# Editing a nanobody against a Clostridium MazG-like protein

The target was an NTP pyrophosphohydrolase MazG-like domain-containing protein from Clostridium, and the sequence used may represent one domain of it. The binding site was a mostly helical surface rich in acidic side chains, with some loop residues alongside.

Target sequence: MMIKFMQLGKNPVTGEDNEKDTWELINKDFKEESNEMLEAIQEGKLIHIAEETFDVIQVCIRSLVLLKKNGINLEVENKQHNKKLVKRRWNYLRFIRVFWDK

Starting nanobody (VHH) sequence: QVQLVETGGGLVQPGGSLRLSCTASGYAIDSYSNNWVRQAPGKGLEWLSGINGSRGTAYYVDSVKGRFTISRDNAKNTLYLQMNSLQPDDTAVYFCARSKGTYRPFEFDYWGQGTQVTVSS

Structure prediction before any mutation:
Amino acid sequence: MMIKFMQLGKNPVTGEDNEKDTWELINKDFKEESNEMLEAIQEGKLIHIAEETFDVIQVCIRSLVLLKKNGINLEVENKQHNKKLVKRRWNYLRFIRVFWDK
Amino acid sequence: QVQLVETGGGLVQPGGSLRLSCTASGYAIDSYSNNWVRQAPGKGLEWLSGINGSRGTAYYVDSVKGRFTISRDNAKNTLYLQMNSLQPDDTAVYFCARSKGTYRPFEFDYWGQGTQVTVSS
Repeated sequence: MMIKFMQLGKNPVTGEDNEKDTWELINKDFKEESNEMLEAIQEGKLIHIAEETFDVIQVCIRSLVLLKKNGINLEVENKQHNKKLVKRRWNYLRFIRVFWDK
Repeated sequence: QVQLVETGGGLVQPGGSLRLSCTASGYAIDSYSNNWVRQAPGKGLEWLSGINGSRGTAYYVDSVKGRFTISRDNAKNTLYLQMNSLQPDDTAVYFCARSKGTYRPFEFDYWGQGTQVTVSS
């Protein structure tokens, strides 16, 4: 199974521009989308849970992009995070691989 | 409880102006995108304008650009629509509506009851 996430740029209708993203914007949008996901889980409709899950993922992708722009090496931080999970005694079932297209 | 209440509708002559207000309760108006939508007699819903919650940027359908201005006062938790150069074709019930989320700006989960605007000689 393969799924693709878009790194969004500008919405010409709303004027939103993710190339001008900030931690304040990410913070506000994460609060909004996480509330929508919590409501969808309480409602129990799987299609709505899926929609809100992908919206939350979009905000997290914006966080990764902004970290990268500020000099964070995402591969290094991801490897460190996986090492911590193993040290905390998590077994893993598989890797889910994410590729960053150029 | 999320609630939206429109006020400011009425009768105005062609070329006149009106300012609509929408007071929100149950959420902070700058935490969600909010919108103005109208329904003319015998017609479907027409989206007019929105203001992004987190960014505060305003956007409009082409037919109202330059005549209508969306704004908000976060301290009063109130959305506004300033309508200038009104014409008879602007006669409609005007609703405020909250967008479902950042990536769904034109899907609405909460609506006000609407306020009537009539442009007539």

Numbering runs sequentially along each chain and follows no antibody scheme. All structures and binding effects described here were predicted by computation, and none was measured. A script chose the edits, and each design was built from and compared with the best one so far, called the reference.

## The target loop and the binder's CDR2

When Y59W and F106L were put into the binder, predicted affinity fell. In the reference, Y59 of CDR2 lay against the target's loop residues V13 and T14, and F106 of CDR3 also rested on V13. A larger ring at one position and a nonaromatic side chain at the other may have spoiled this fit, but the variant could not be placed reliably. Neither edit was kept.

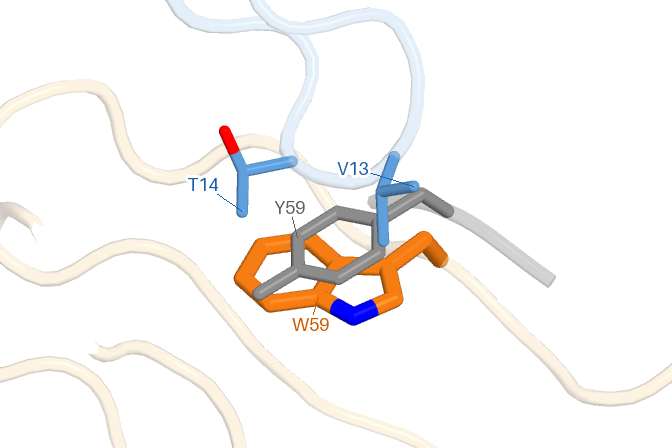
The Y59W edit beside target V13 and T14, with the old side chain gray, the new one orange and target residues blue. In every panel, a dashed line is a polar contact in that particular model; some don't hold up in repeat predictions, and the text doesn't count them.

For the R55S and F106I design, binding was expected to be weaker than the reference's. Binder R55 had lain along target E16 and L25, formed a salt bridge with D21, and hydrogen-bonded to N18 and the backbone of D17. Serine has neither the reach nor the charge for this role. However, the aromatic contact with target V13 was altered too, and no dependable structure showed which mattered. Both edits were dropped.

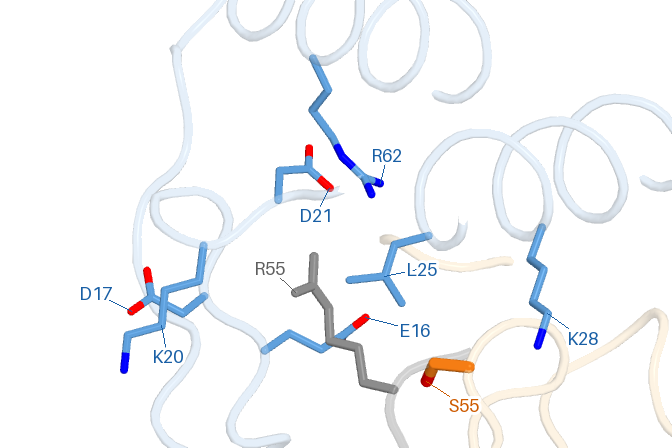
The R55S edit, with target E16, D17, D21 and L25.

## CDR3 and the helical face

For the S54N, Y103L and R104G design, predicted binding deteriorated. In CDR3, Y103 had nestled against target L8, D55, Q58 and V59 and hydrogen-bonded to R62, while binder R104 formed salt bridges with target E51 and E52. In CDR2, S54 had touched target K28 and hydrogen-bonded to D29. The new arrangement was uncertain, but losing a ring and a complementary charge together was plausibly costly. The reference stood.

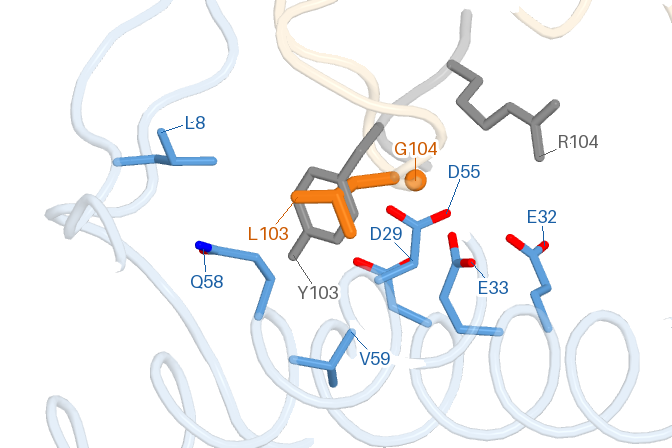
The Y103L and R104G edits, with target L8, D55, Q58 and V59.

When S54W and Y103L were introduced, modelled affinity dropped, and the pair was discarded. Binder R104 was intact this time, so its removal was not necessary for a decline. Leucine cannot reproduce the tyrosine's hydrogen bond to target R62, and tryptophan replaced the small hydroxyl that had bonded to target D29. With no trustworthy pose, either edit could have been responsible.

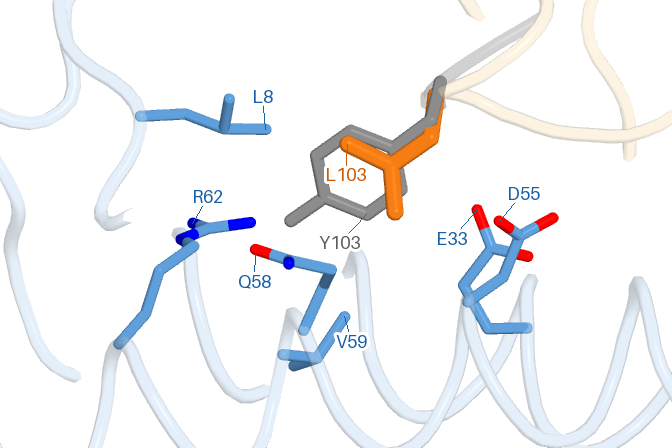
The Y103L edit, with target L8, Q58, V59 and R62.

The R55H, Y59Q and Y103L design was expected to bind less strongly than the reference and was not retained. Histidine, shorter than arginine and mostly neutral, was unlikely to preserve the salt bridge to target D21, and glutamine offered no ring to target V13 and T14. Y103L again came with other edits and an unresolved complex, so its share remained unknown.

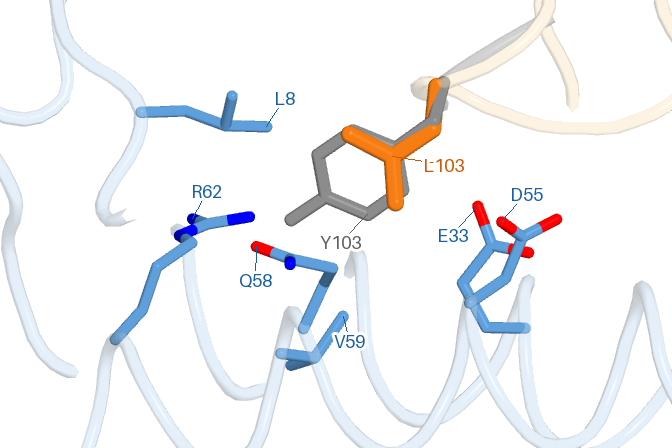
The Y103L edit, with target E33, D55, Q58 and R62.

With Y32N, Y59N and Y103V, computed binding worsened. Y32 in CDR1 had leaned on target E32 and E36, and the other tyrosines had covered the target's loop and the patch around V59. Smaller side chains probably buried less surface at these places, although the binder's position was too uncertain to confirm this. The edits were set aside.

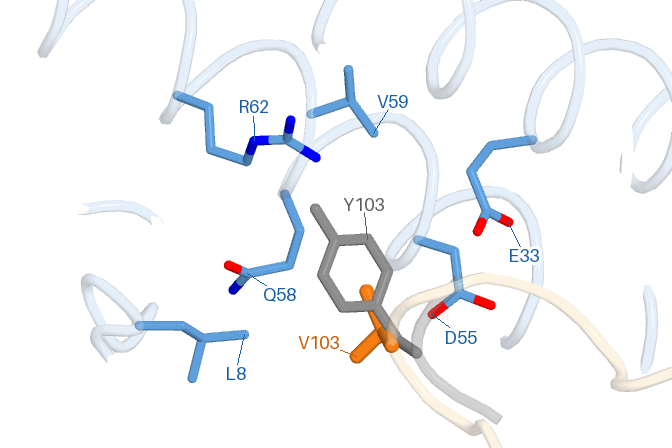
The Y103V edit, with target L8, D55, Q58 and V59.

Putting D30E and Y103K into the binder lowered predicted affinity. D30 in CDR1 had formed a salt bridge with target K28, and glutamate kept the charge on a longer arm. Lysine might seem suited to an acidic target, but the neighbours of binder position 103 included the target's hydrophobic L8 and V59 and its positive R62. That mismatch was only an inference, as no reliable complex emerged. The starting design remained the reference.

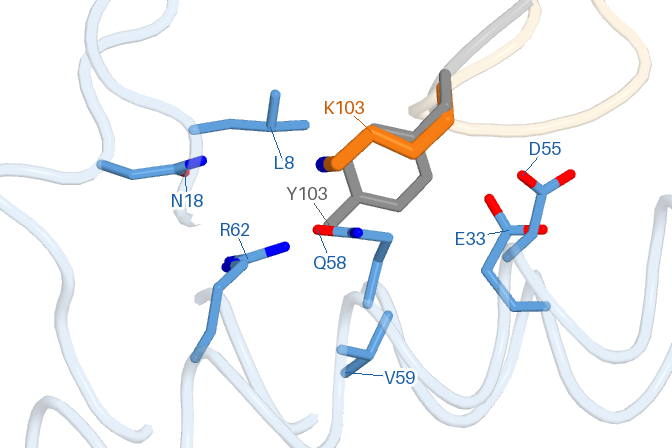
The Y103K edit, with target L8, D55, V59 and R62.

## The helix carrying target E32 and E36

For the Y32H and P105I design, binding was expected to be about on par with the reference's. Binder H32 still rested on target E32 and now hydrogen-bonded to E36, while I105 in CDR3 met target T14 as proline had. Elsewhere, hydrogen bonds from binder R55 to the target's D17 backbone and from binder T102 to target D29 disappeared. Gains and losses may have cancelled, and the reference was unchanged.

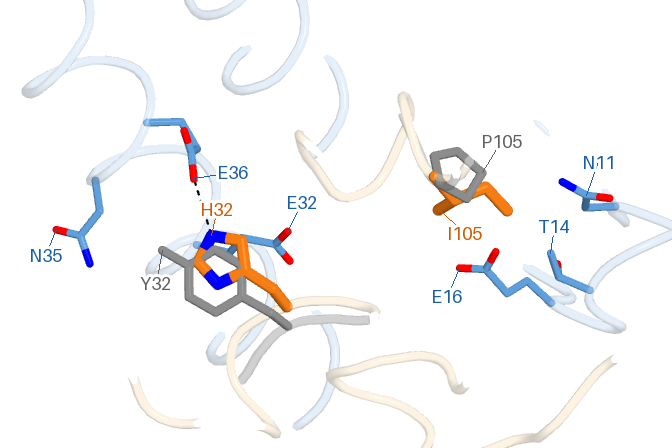
The Y32H and P105I edits, with target T14, E32 and E36.

For the Y32H, K100R and T102I design, predicted binding improved. Binder H32 again hydrogen-bonded to target E36. In CDR3, I102 gave up threonine's side-chain hydrogen bonds to target D29, E32 and E33, but lay against D29 and E33 and kept a backbone bond to E33. Acidic residues have carbon stems that a nonpolar side chain can cover, which may explain why this exchange was tolerated.

Binder R100 only grazed the target, as lysine had, while new salt bridges joined binder R55 to target D29 and binder R104 to target D55. No edit could be credited alone, and all three entered the new reference.

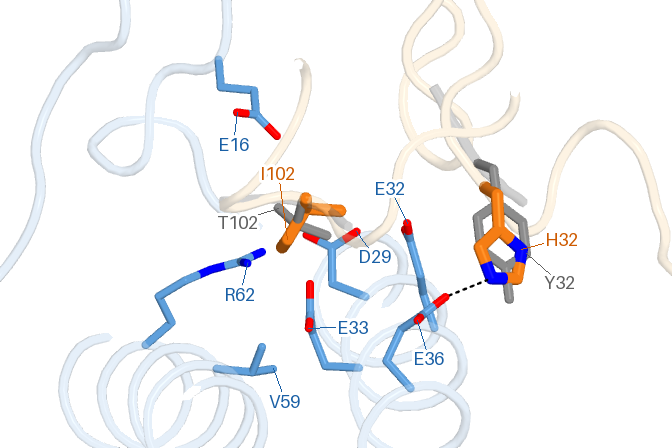
The T102I and Y32H edits, with target D29, E32, E33 and E36.

When P105I and D109S were added, predicted affinity rose. D109 in CDR3 had held a negative charge near target E36 and E39, and neutral serine presumably relieved the repulsion while making little contact itself. Binder I105 only brushed target T14, though its contribution was not isolated. Binder H32 gained a hydrogen bond to target N35 and binder R100 settled against target H48, whereas binder R104 lost its salt bridge to target E52. This design became the reference.

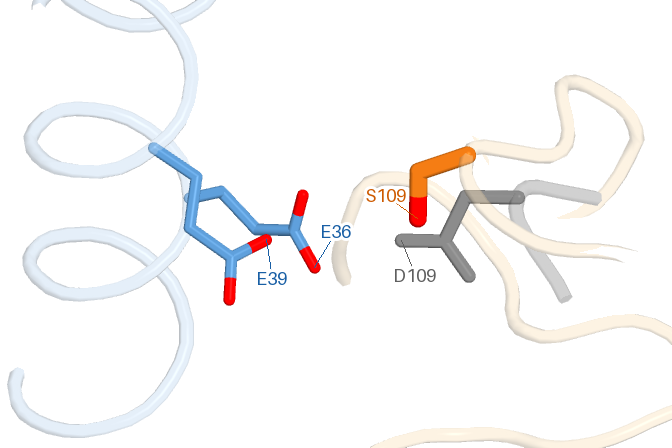
The D109S edit, with target E36 and E39.

The S33N and S54Y design was expected to bind more strongly than the reference. In CDR1, S33 had scarcely reached target E32, whereas N33 hydrogen-bonded to it through both backbone and side chain. Binder Y54 surrendered serine's bond to target D29 but spread across E24, L25 and K28. Broader packing, the added hydrogen bonding or both may have outweighed the losses, which included a salt bridge from binder R55 to target E16. Both edits were carried forward.

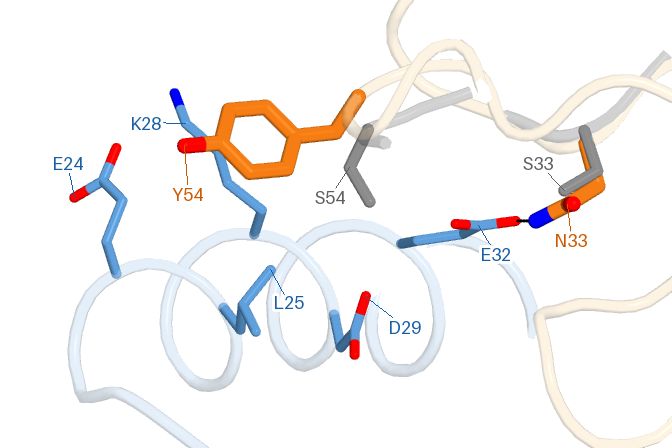
The S54Y and S33N edits, with target E24, L25, K28, D29 and E32.

## The patch around target D55

For the N52F and R104L design, predicted binding deteriorated sharply. N52 in CDR2 had hydrogen-bonded to target E16. Binder R104 had lain along target E51 and D55, bonding to the backbone of the former and pairing with the charge of the latter. Hydrophobic side chains cannot supply these polar interactions, a likely reason for the decline, although no credible pose was obtained. The design was rejected.

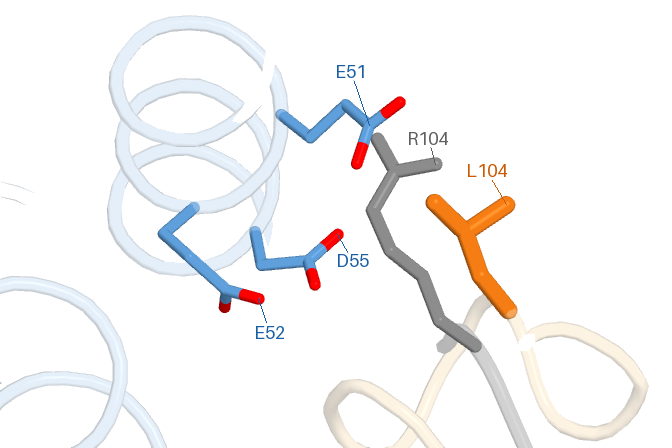
The R104L edit, with target E51, E52 and D55.

When T57I, Y103F and S109P were introduced, computed affinity fell steeply, and none was kept. Binder T57 in CDR2 and S109 had been marginal to the interface, near target T14 and E36 respectively. Phenylalanine retained the ring at position 103 but lacked the hydroxyl to bond with target R62, and proline could have distorted CDR3. The complex was too poorly defined to separate these possibilities.

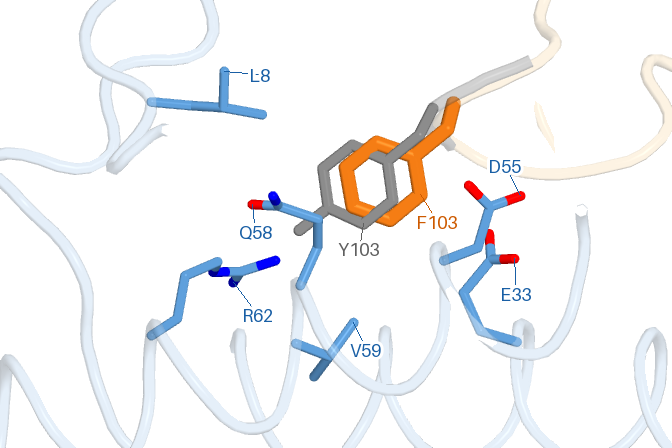
The Y103F edit, with target L8, E33, V59 and R62.

## Polar contacts across the site

For the R55K, S99T and F106Y design, binding was expected to be far weaker than the reference's. Binder K55 still touched target L25 but lost arginine's packing on E16 and salt bridge with D29. Binder N33 and H32 also lost their hydrogen bonds to target E32 and N35 respectively, while the edited CDR3 positions remained peripheral. The contacts suggested that charge alone could not replace arginine's reach and flat guanidinium group. The reference was retained.

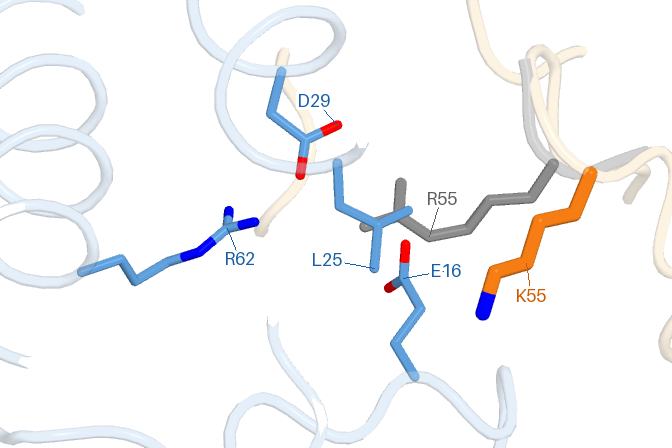
The R55K edit, with target E16, L25, D29 and R62.

With N33S and N52T, modelled binding declined. Binder S33 preserved the hydrogen bonding to target E32, but T52 lost the bond to target E16, which pointed to position 52 as the likelier cause. Other contacts shifted too, including the loss of the bond between binder H32 and target N35, so the attribution was tentative. Neither edit was adopted.

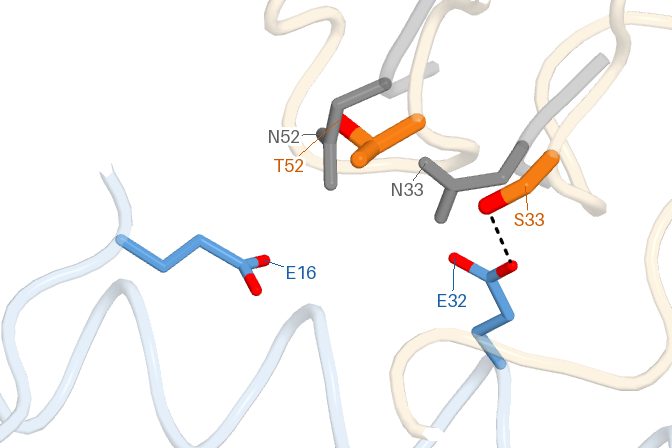
The N33S and N52T edits, with target E16 and E32.

Putting H32R and R100K into the binder reduced predicted affinity. In the reference, binder R100 by now lay on target H48 and formed salt bridges with E51 and E52, whereas lysine made only glancing contact. Binder R32 gained salt bridges with target E36 and E39, but CDR2 lost a hydrogen bond to target E16 and some packing on E24 and L25. The new charge pairs apparently did not repay these losses, and the edits were dropped.

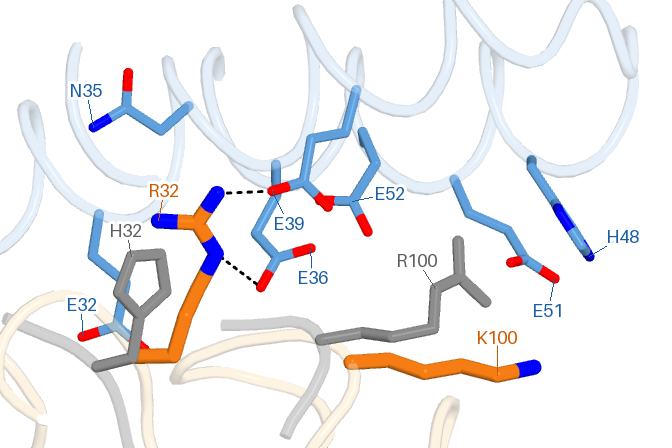
The R100K and H32R edits, with target E36, E39, H48, E51 and E52.

The N52S, Y54S and R100K design was expected to bind much more weakly than the reference and was discarded. Binder S52 lost the hydrogen bond to target E16. Binder S54 recovered its bond to target D29 but left E24 and L25, and K100 again made no firm contact. Although binder R55 and R104 gained salt bridges, weakening CDR2 and CDR3 contacts together probably cost more.

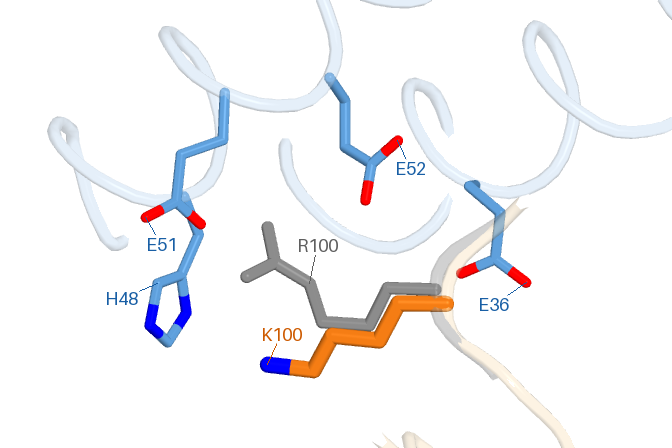
The R100K edit, with target E36, H48, E51 and E52.

For the R55K and R98G design, predicted binding worsened greatly. R98 at the base of CDR3 had formed salt bridges with target E36 and E39. Glycine removed that charge and may have loosened the loop, while lysine at position 55 may again have missed target D29. No dependable structure was available to check either idea, and the reference stood.

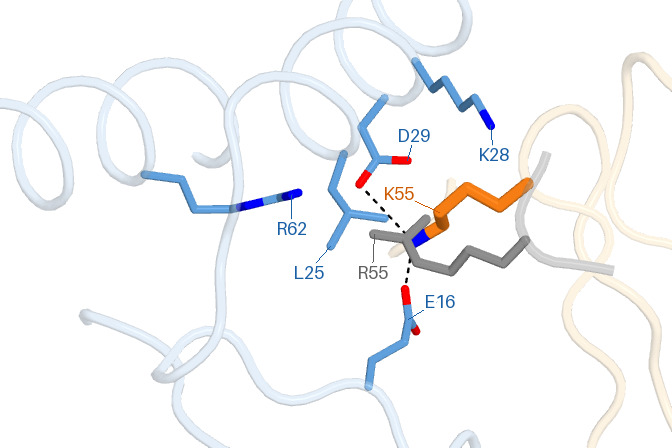
The R55K edit, with target E16, L25, K28 and D29.

## The interface as a whole

The best design carried Y32H, S33N, S54Y, K100R, T102I, P105I and D109S. It was predicted to bind far better than the starting nanobody, and its interface was modelled with moderate confidence.

Final sequence: QVQLVETGGGLVQPGGSLRLSCTASGYAIDSHNNNWVRQAPGKGLEWLSGINGYRGTAYYVDSVKGRFTISRDNAKNTLYLQMNSLQPDDTAVYFCARSRGIYRIFEFSYWGQGTQVTVSS

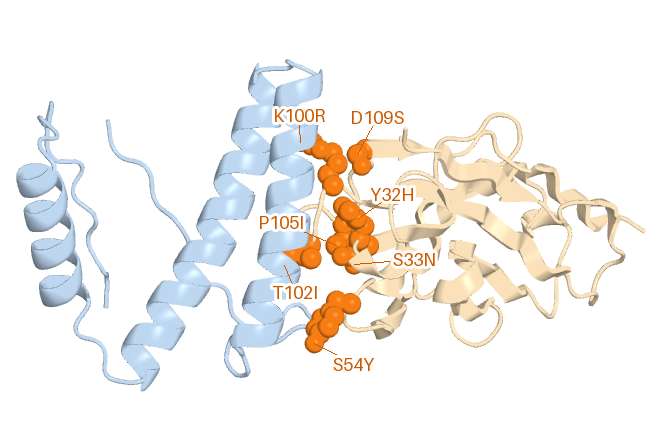
The final complex, with the target pale blue, the binder pale orange and side chains that differ from the start as orange spheres.

The predictions favored a binder that met the target's acidic surface with arginines: R55 at target D29, R98 at E36 and E39, R100 at E51 and E52, and R104 at D55. They also favored binder tyrosines for packing, with Y103 against target L8 and V59 and bonded to R62, Y54 over L25, and Y59 on V13 and T14. Binder I102 added nonpolar contact, while H32, N33 and N52 hydrogen-bonded to target N35, E32 and E16 respectively.

Because edits came in groups, preferences at single positions remained inferences. On that basis, the predictions favored a neutral residue over an acidic one at binder position 109. They argued against replacing binder Y103 or N52, removing the charge at 98 or 104, and treating lysine as equivalent to arginine at 55 or 100.